Shaping a nanobody against a KfrA DNA-binding domain protein

The starting design is a 124-residue nanobody that rests all three of its CDR loops against the target, a KfrA N-terminal DNA-binding domain-containing protein from Pseudomonadota. Every structure and binding outcome here is computed, not measured.

Target: MDPPKDAVKKAIAQGQALIKSGKSKSEASQAMYALLKDEPREVTVAAFVTGASLTEKGALTYWYNCKRRAEKQVSPK

Starting nanobody: QVQLQQSGGGLVQAGGSLRLSCAASGRTFYLYPVGWFRQAPGKEREFVGGISGLISETTYADSVRGRFTISRDDAKATVYLQMNSLKPEDTAVYYCATTNNFQPIRPGTKPDIWGQGTQVTVSS

The two are predicted to dock like this:
Amino acid sequence: MDPPKDAVKKAIAQGQALIKSGKSKSEASQAMYALLKDEPREVTVAAFVTGASLTEKGALTYWYNCKRRAEKQVSPK
Amino acid sequence: QVQLQQSGGGLVQAGGSLRLSCAASGRTFYLYPVGWFRQAPGKEREFVGGISGLISETTYADSVRGRFTISRDDAKATVYLQMNSLKPEDTAVYYCATTNNFQPIRPGTKPDIWGQGTQVTVSS
């Protein structure tokens, strides 16, 4: 079992700070996604639950939307 | 699937200490919360404390706060319950438990996955 990476802890802290400052869960999750783009989906979804105050179902939805947005920027069809 | 294997119980004198272990297998351990519960004879099972996944935030029932400490070792996929200043009232079967989601385990949480239980007996 791998311990949590520094990047995951930093992303969670950033998401929590954004929520405390009044940003939306979508804004928090997008910022977190940028820091977690190299992590497996399960890790990022778990981080969204804690860092963006999401339910697990909501976190999965937000992950998918972030991933789709990032793919359109890199490989426009 | 996920399995939880407990160890570390036994008999101890009042004022003594014990450490319980809860080893997990079958998935990415550090993502998931673990909770500790106990059940004394003739009583309902009660929440003792919990530790979240990822950032390892802990919560404790009032009856054990300051005496019990929960920690985790993600490299060994193991959660510990350190019990200090034990009292006869702490006598119970202790269970670790986890969920199939990432939400923290709180006093009202009903976990689906349980360890086998370990007896802790505190004599006066």

Numbering runs sequentially along each chain, not by an antibody convention. CDR1 meets the target's N-terminus and its Glu42, Val43 and Ala46. CDR2 covers target Ile12, Ala46, Ala47 and Thr50, while CDR3 lies around target Val49 and Glu56. Each candidate carries replacements in the parent, the best design so far.

Problem. Binder Gln103, in CDR3, touches target Val49 and hydrogen-bonds to the backbone of target Leu54. Will the target be bound less tightly after Q103G?

Solution. No, about equally tightly, by prediction, so the parent stays. Glycine only grazes Val49, and binder Phe29 leaves target Met1. The lost hydrogen bond apparently contributes little.

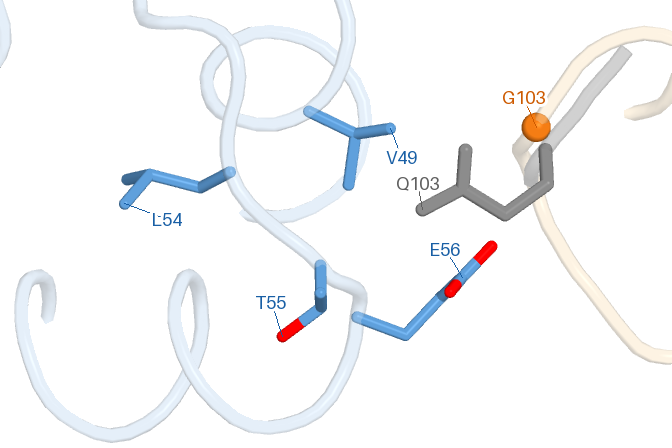
Q103G near target Val49 and Leu54, with the old side chain gray, the new one orange and target residues blue. In every panel, a dashed line is a polar contact in that particular model; the discussion ignores those that don't recur across predictions.

Problem. Binder Leu54, in CDR2, lies against target Ile12, Ala46 and Ala47. With L54I, would you call the result a stronger or weaker binder?

Solution. Stronger, as modelled, and this becomes the parent. Isoleucine trades Ala47 for target Val8. Branching nearer the backbone probably fits this hydrophobic patch better.

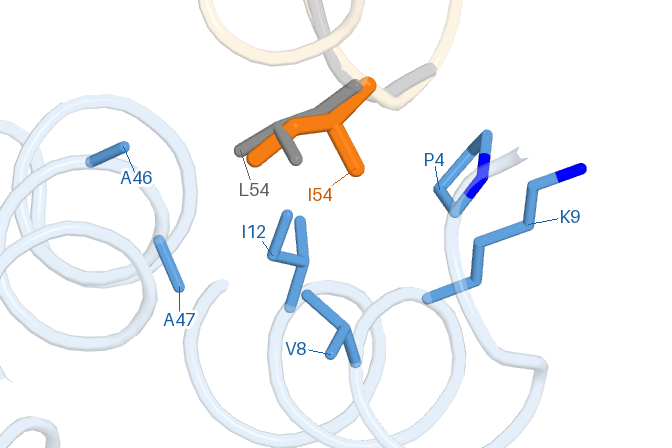
L54I with target Val8, Ile12, Ala46 and Ala47.

Problem. Binder Tyr30, in CDR1, rests on target Pro3 and Pro4, and binder Ile54 on Val8, Ile12 and Ala46. Y30W with I54R: keep, cut, or indifferent?

Solution. Cut; predicted binding worsens sharply, and no reliable pose emerges. Burying arginine's charge in a hydrophobic patch is a plausible cause, though the pair is not separated.

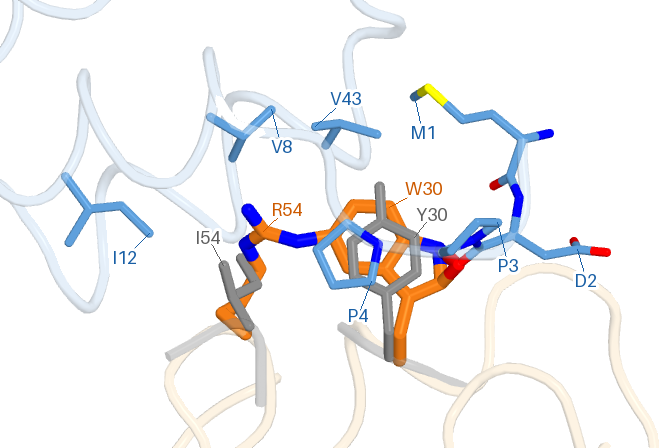
Y30W and I54R with target Pro3, Pro4, Val8 and Ile12.

Problem. Binder Gln103 meets target Val49 and the target Leu54 backbone, while binder Pro111 has no lasting contact. Would you expect Q103L with P111L to loosen the hold?

Solution. Yes, the computed hold loosens. Leu103 keeps Val49 without the hydrogen bond, and Leu111 stays off the target. Glycine lost that bond harmlessly, so the contacts leave this unexplained.

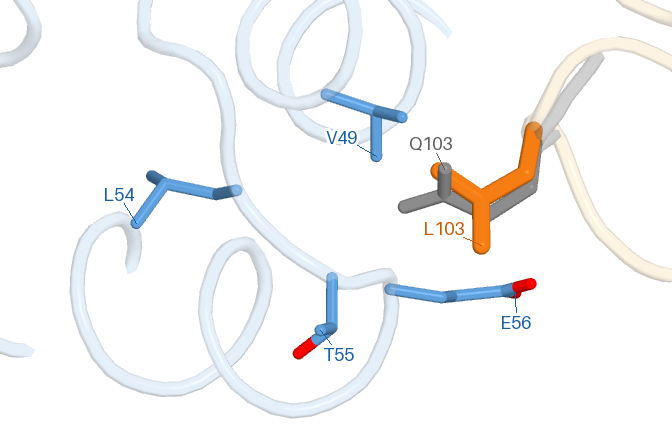
Q103L near target Val49 and Leu54.

Problem. Binder Phe102, in CDR3, covers target Val45, Ala46, Val49 and Glu56, with a backbone hydrogen bond to Glu56. Does F102W make the binder less sticky?

Solution. Yes, it is predicted to be less sticky. Tryptophan loses Val49 and the hydrogen bond, perhaps because its larger ring cannot settle here.

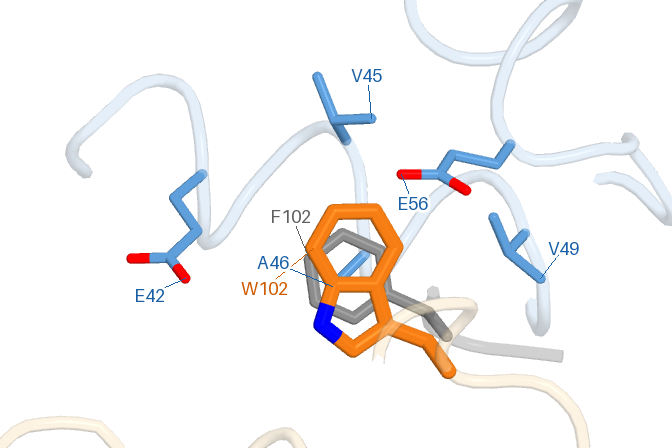
F102W with target Val45, Ala46, Val49 and Glu56.

Problem. Binder Ile54 touches target Val8, Ile12 and Ala46, and binder Ile55 touches Ile12 and Thr50. Will binding be less tight after I54F and I55N?

Solution. Yes, far less tight in the model. Phe54 adds Ala47, but Asn55 leaves Ile12 and merely brushes target Gln16 and Thr50. Lost hydrophobic cover, crowding by the ring, or both may be responsible.

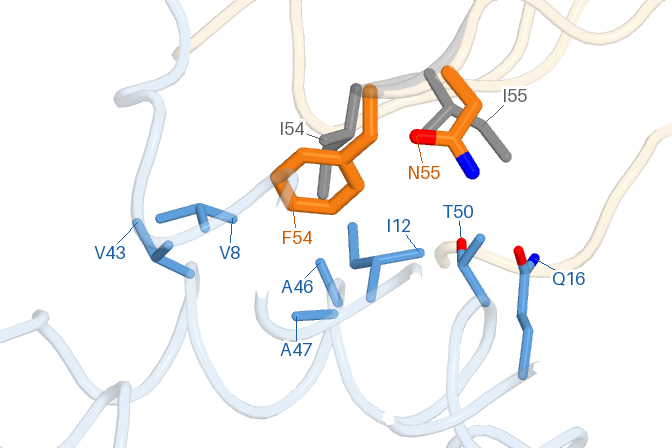
I54F and I55N with target Val8, Ile12, Gln16 and Thr50.

Problem. Binder Tyr30 sits on target Pro3 and Pro4. Would Y30T give a stronger or weaker binder?

Solution. Weaker, by prediction. Threonine holds no contact, and the binder's framework Asp74 loses Pro4. Aromatic rings stack well on proline, and threonine is probably too short to substitute.

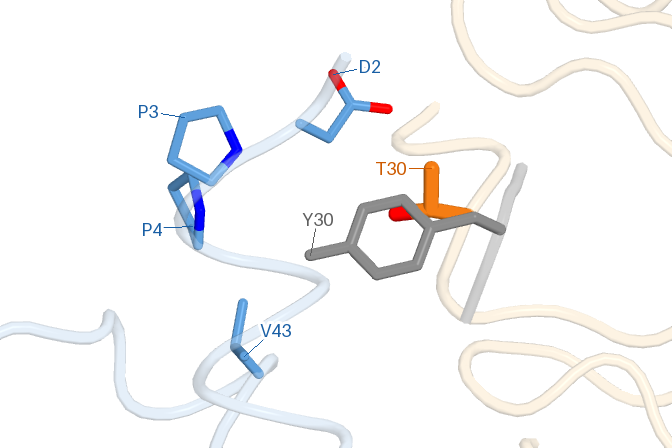
Y30T near target Pro3 and Pro4.

Problem. Binder Asn100, in CDR3, just brushes target Glu56. Give me a call on N100D: keep, cut, or indifferent?

Solution. Indifferent; computed binding is flat, and the parent stays. Aspartate remains at the fringe of Glu56, presumably too distant for the like charges to matter much.

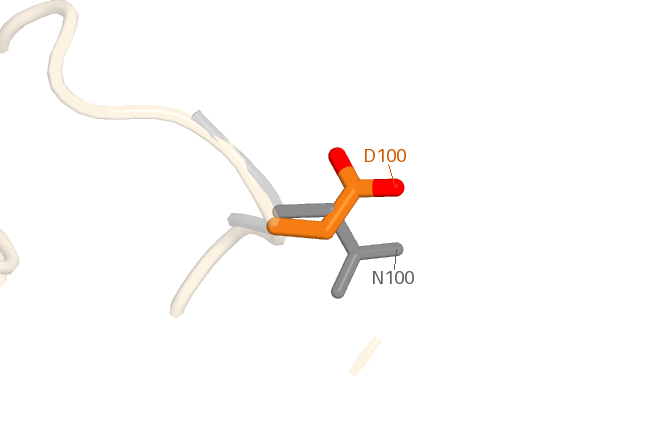
N100D, with no target residue close enough to be drawn.

Problem. Binder Ile54 contacts target Val8, Ile12 and Ala46, and binder Asn101 leans on Glu56. Would you expect I54L with N101Q to loosen the hold?

Solution. Yes, the predicted hold loosens. Gln101 keeps Glu56, but Leu54 swaps Val8 for Ala47, and binder Leu31 loses Ala46. Undoing the earlier isoleucine gain may be explanation enough.

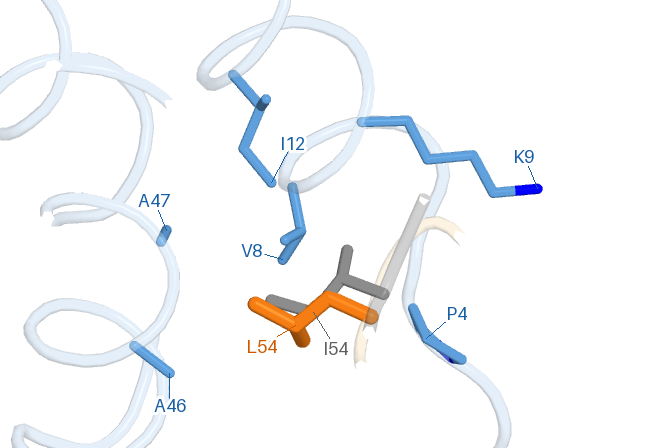
I54L with target Val8, Ile12, Ala46 and Ala47.

Problem. Binder Phe29 has no stable contact in this parent, while binder Ile54 occupies the patch around target Val8 and Ile12. With F29R and I54L, is the binder less sticky?

Solution. Yes, much less so, as modelled. Arg29 finds no partner, and Leu54 touches only Ala46 and Ala47. Binder Leu31 and Asp74 lose target Ala46 and Pro4, respectively. The drop exceeds what leucine alone suggests, so arginine may be disturbing CDR1.

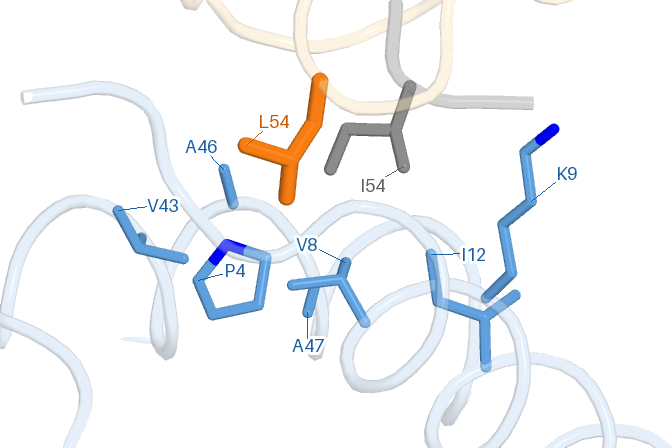
I54L with target Val8, Ile12, Ala46 and Ala47.

Problem. Binder Tyr30 lies on target Pro3 and Pro4, and binder Phe102 on Val45, Ala46, Val49 and Glu56. Will the target be bound less tightly after Y30W and F102P?

Solution. No, more tightly, by prediction, and both enter the parent. Trp30 keeps the prolines, adds target Val8 and Val43, and hydrogen-bonds to the Asp2 backbone. Pro102 retains Ala46, Val49 and Glu56, though not the backbone hydrogen bond. Binder Gln103 gains target Thr55 and shifts its hydrogen bond to the Glu56 backbone. A broader ring and a stiffer loop could each help. Tryptophan's presence here also points to arginine as the trouble in the earlier Y30W candidate.

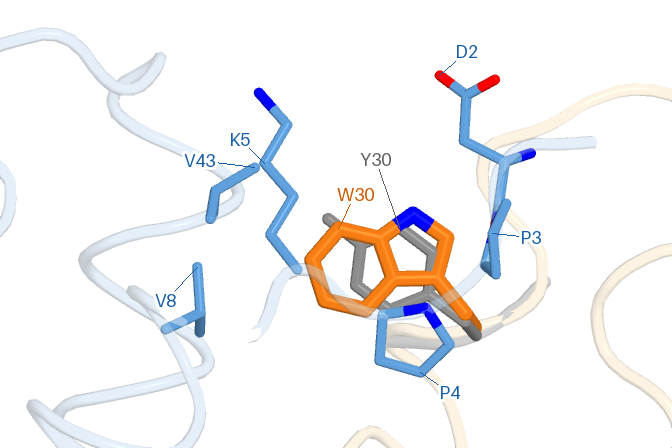
Y30W with target Asp2, Pro3, Pro4, Val8 and Val43.

Problem. Binder Phe29 grazes target Met1, and binder Asn100 grazes Glu56. With F29M and N100R, is the binder stronger or weaker?

Solution. Weaker in the model. Met29 makes no lasting contact, and Arg100 forms no salt bridge with Glu56. Such marginal contacts do not explain the loss.

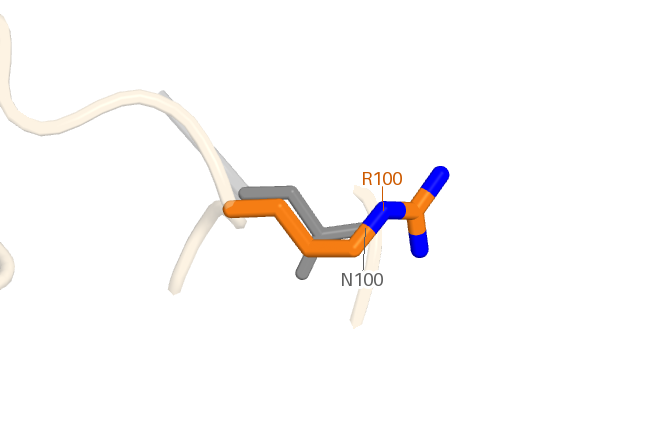
N100R, with no target residue near enough to be drawn.

Problem. Binder Trp30 spans the target's N-terminus, Val8 and Val43, while binder Pro102 meets Ala46, Val49 and Glu56. W30Q with P102Q: keep, cut, or indifferent?

Solution. Cut; predicted binding falls steeply, leaving no trustworthy pose. Flexible, polar side chains probably cannot replace two rings on largely nonpolar surfaces.

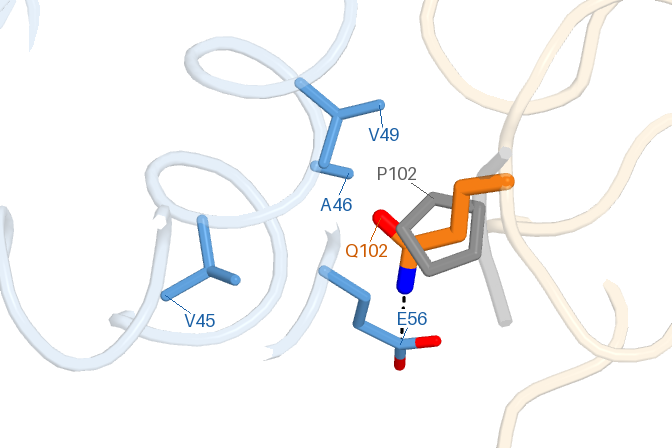
P102Q with target Val45, Ala46, Val49 and Glu56.

Problem. In CDR1, binder Gly26 stays off the target and Tyr32 hydrogen-bonds to target Glu42. Would you expect G26L with Y32F to loosen the hold?

Solution. Yes, the computed hold loosens. Leu26 gains nothing, and Phe32, lacking the hydroxyl, scarcely reaches Glu42. Binder Gln103 also loses its hydrogen bond, and Asp74 its contact with target Pro4. The hydroxyl likely matters, though replacing glycine could also strain the loop.

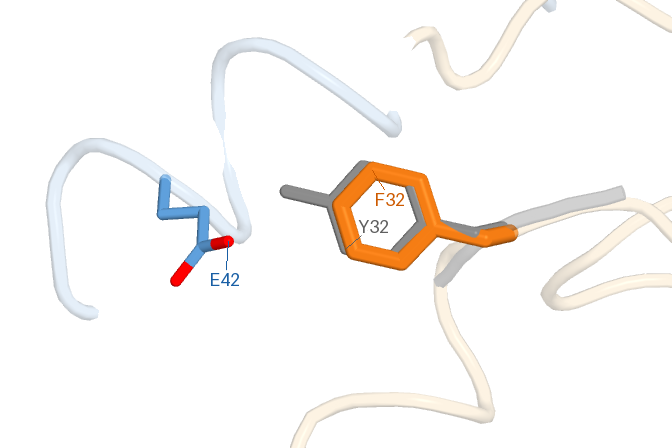
Y32F beside target Glu42.

Problem. Binder Thr28, in CDR1, brushes target Met1 and Glu42. Binder Gln103 touches Val49 and Thr55 and bonds to the Glu56 backbone. Do T28Q and Q103R make the binder less sticky?

Solution. Yes, less sticky, by prediction. Gln28 hydrogen-bonds to Glu42, but Arg103 keeps only Val49. Binder Trp30 and Asp74 move from target Pro4 to Lys5, Asp74 forming a salt bridge, and binder Ile55 loses Thr50. The new bonds seemingly fail to repay the disturbed packing.

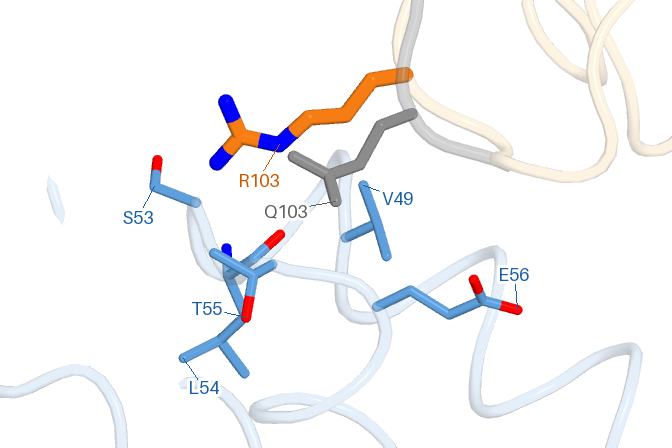
Q103R with target Val49, Thr55 and Glu56.

Problem. Binder Trp30 covers the target's N-terminus, Val8 and Val43, and binder Leu31 touches Glu42, Val43 and Ala46. Will binding be less tight after W30V and L31N?

Solution. Yes, predicted binding is far weaker, with no dependable pose. Shrinking one side chain and making its neighbor polar probably strips CDR1 of its hydrophobic footing.

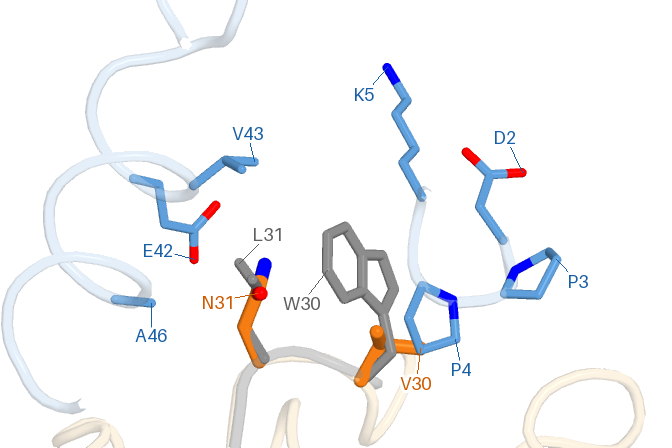
W30V and L31N, laid onto the parent's pose, with target Pro3, Pro4, Val43 and Ala46.

Problem. Binder Thr28 lightly touches target Met1 and Glu42, and binder Asn100 lightly touches Glu56. With T28R and N100T, would you call the binder stronger or weaker?

Solution. Stronger, as modelled, and both are kept. Arg28 lies against target Pro40 and forms a salt bridge with Glu42. Thr100 remains peripheral, and binder Trp30 loses Val8. The charge pair is the likelier source of the gain, although neither replacement is tried alone.

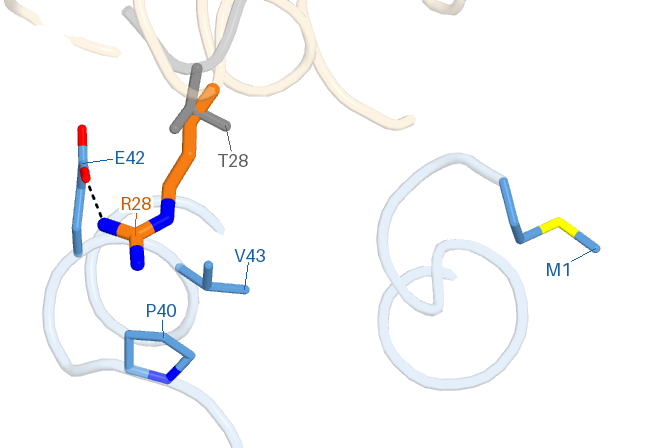
T28R with target Pro40 and Glu42.

This last candidate is the best overall. It carries T28R, Y30W, L54I, N100T and F102P, has a confidently modelled interface, and is predicted to bind far better than the start.

Final nanobody: QVQLQQSGGGLVQAGGSLRLSCAASGRRFWLYPVGWFRQAPGKEREFVGGISGIISETTYADSVRGRFTISRDDAKATVYLQMNSLKPEDTAVYYCATTTNPQPIRPGTKPDIWGQGTQVTVSS

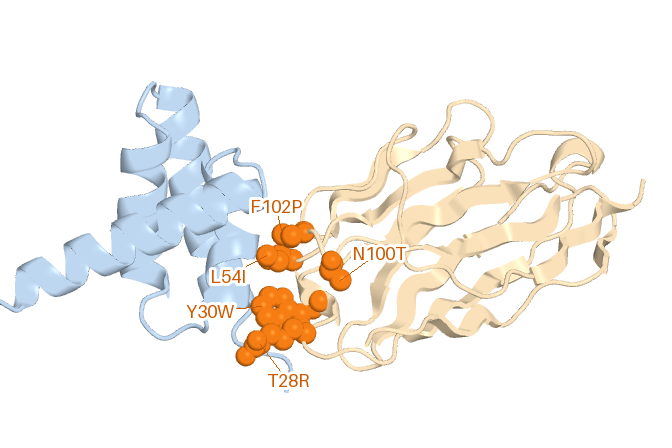
The final complex, target pale blue and binder pale orange, with side chains that differ from the start as orange spheres.

The predictions favor a hydrophobic core with polar partners at its rim. On the binder, that means a large aromatic at 30 against target Pro3 and Val43, leucine at 31 against Val43 and Ala46, and isoleucines at 54 and 55 over Val8, Ile12, Ala46 and Thr50. Proline at 102 suits target Ala46 and Val49, with Asn101 and Gln103 meeting Glu56. Target Glu42 is best served by arginine at binder position 28 and the hydroxyl of Tyr32. Several of these preferences rest on paired replacements and are less certain individually.

The predictions disfavor charged or polar side chains in that core, small residues at 30, tryptophan at 102, and new hydrogen bonds gained at the expense of packing.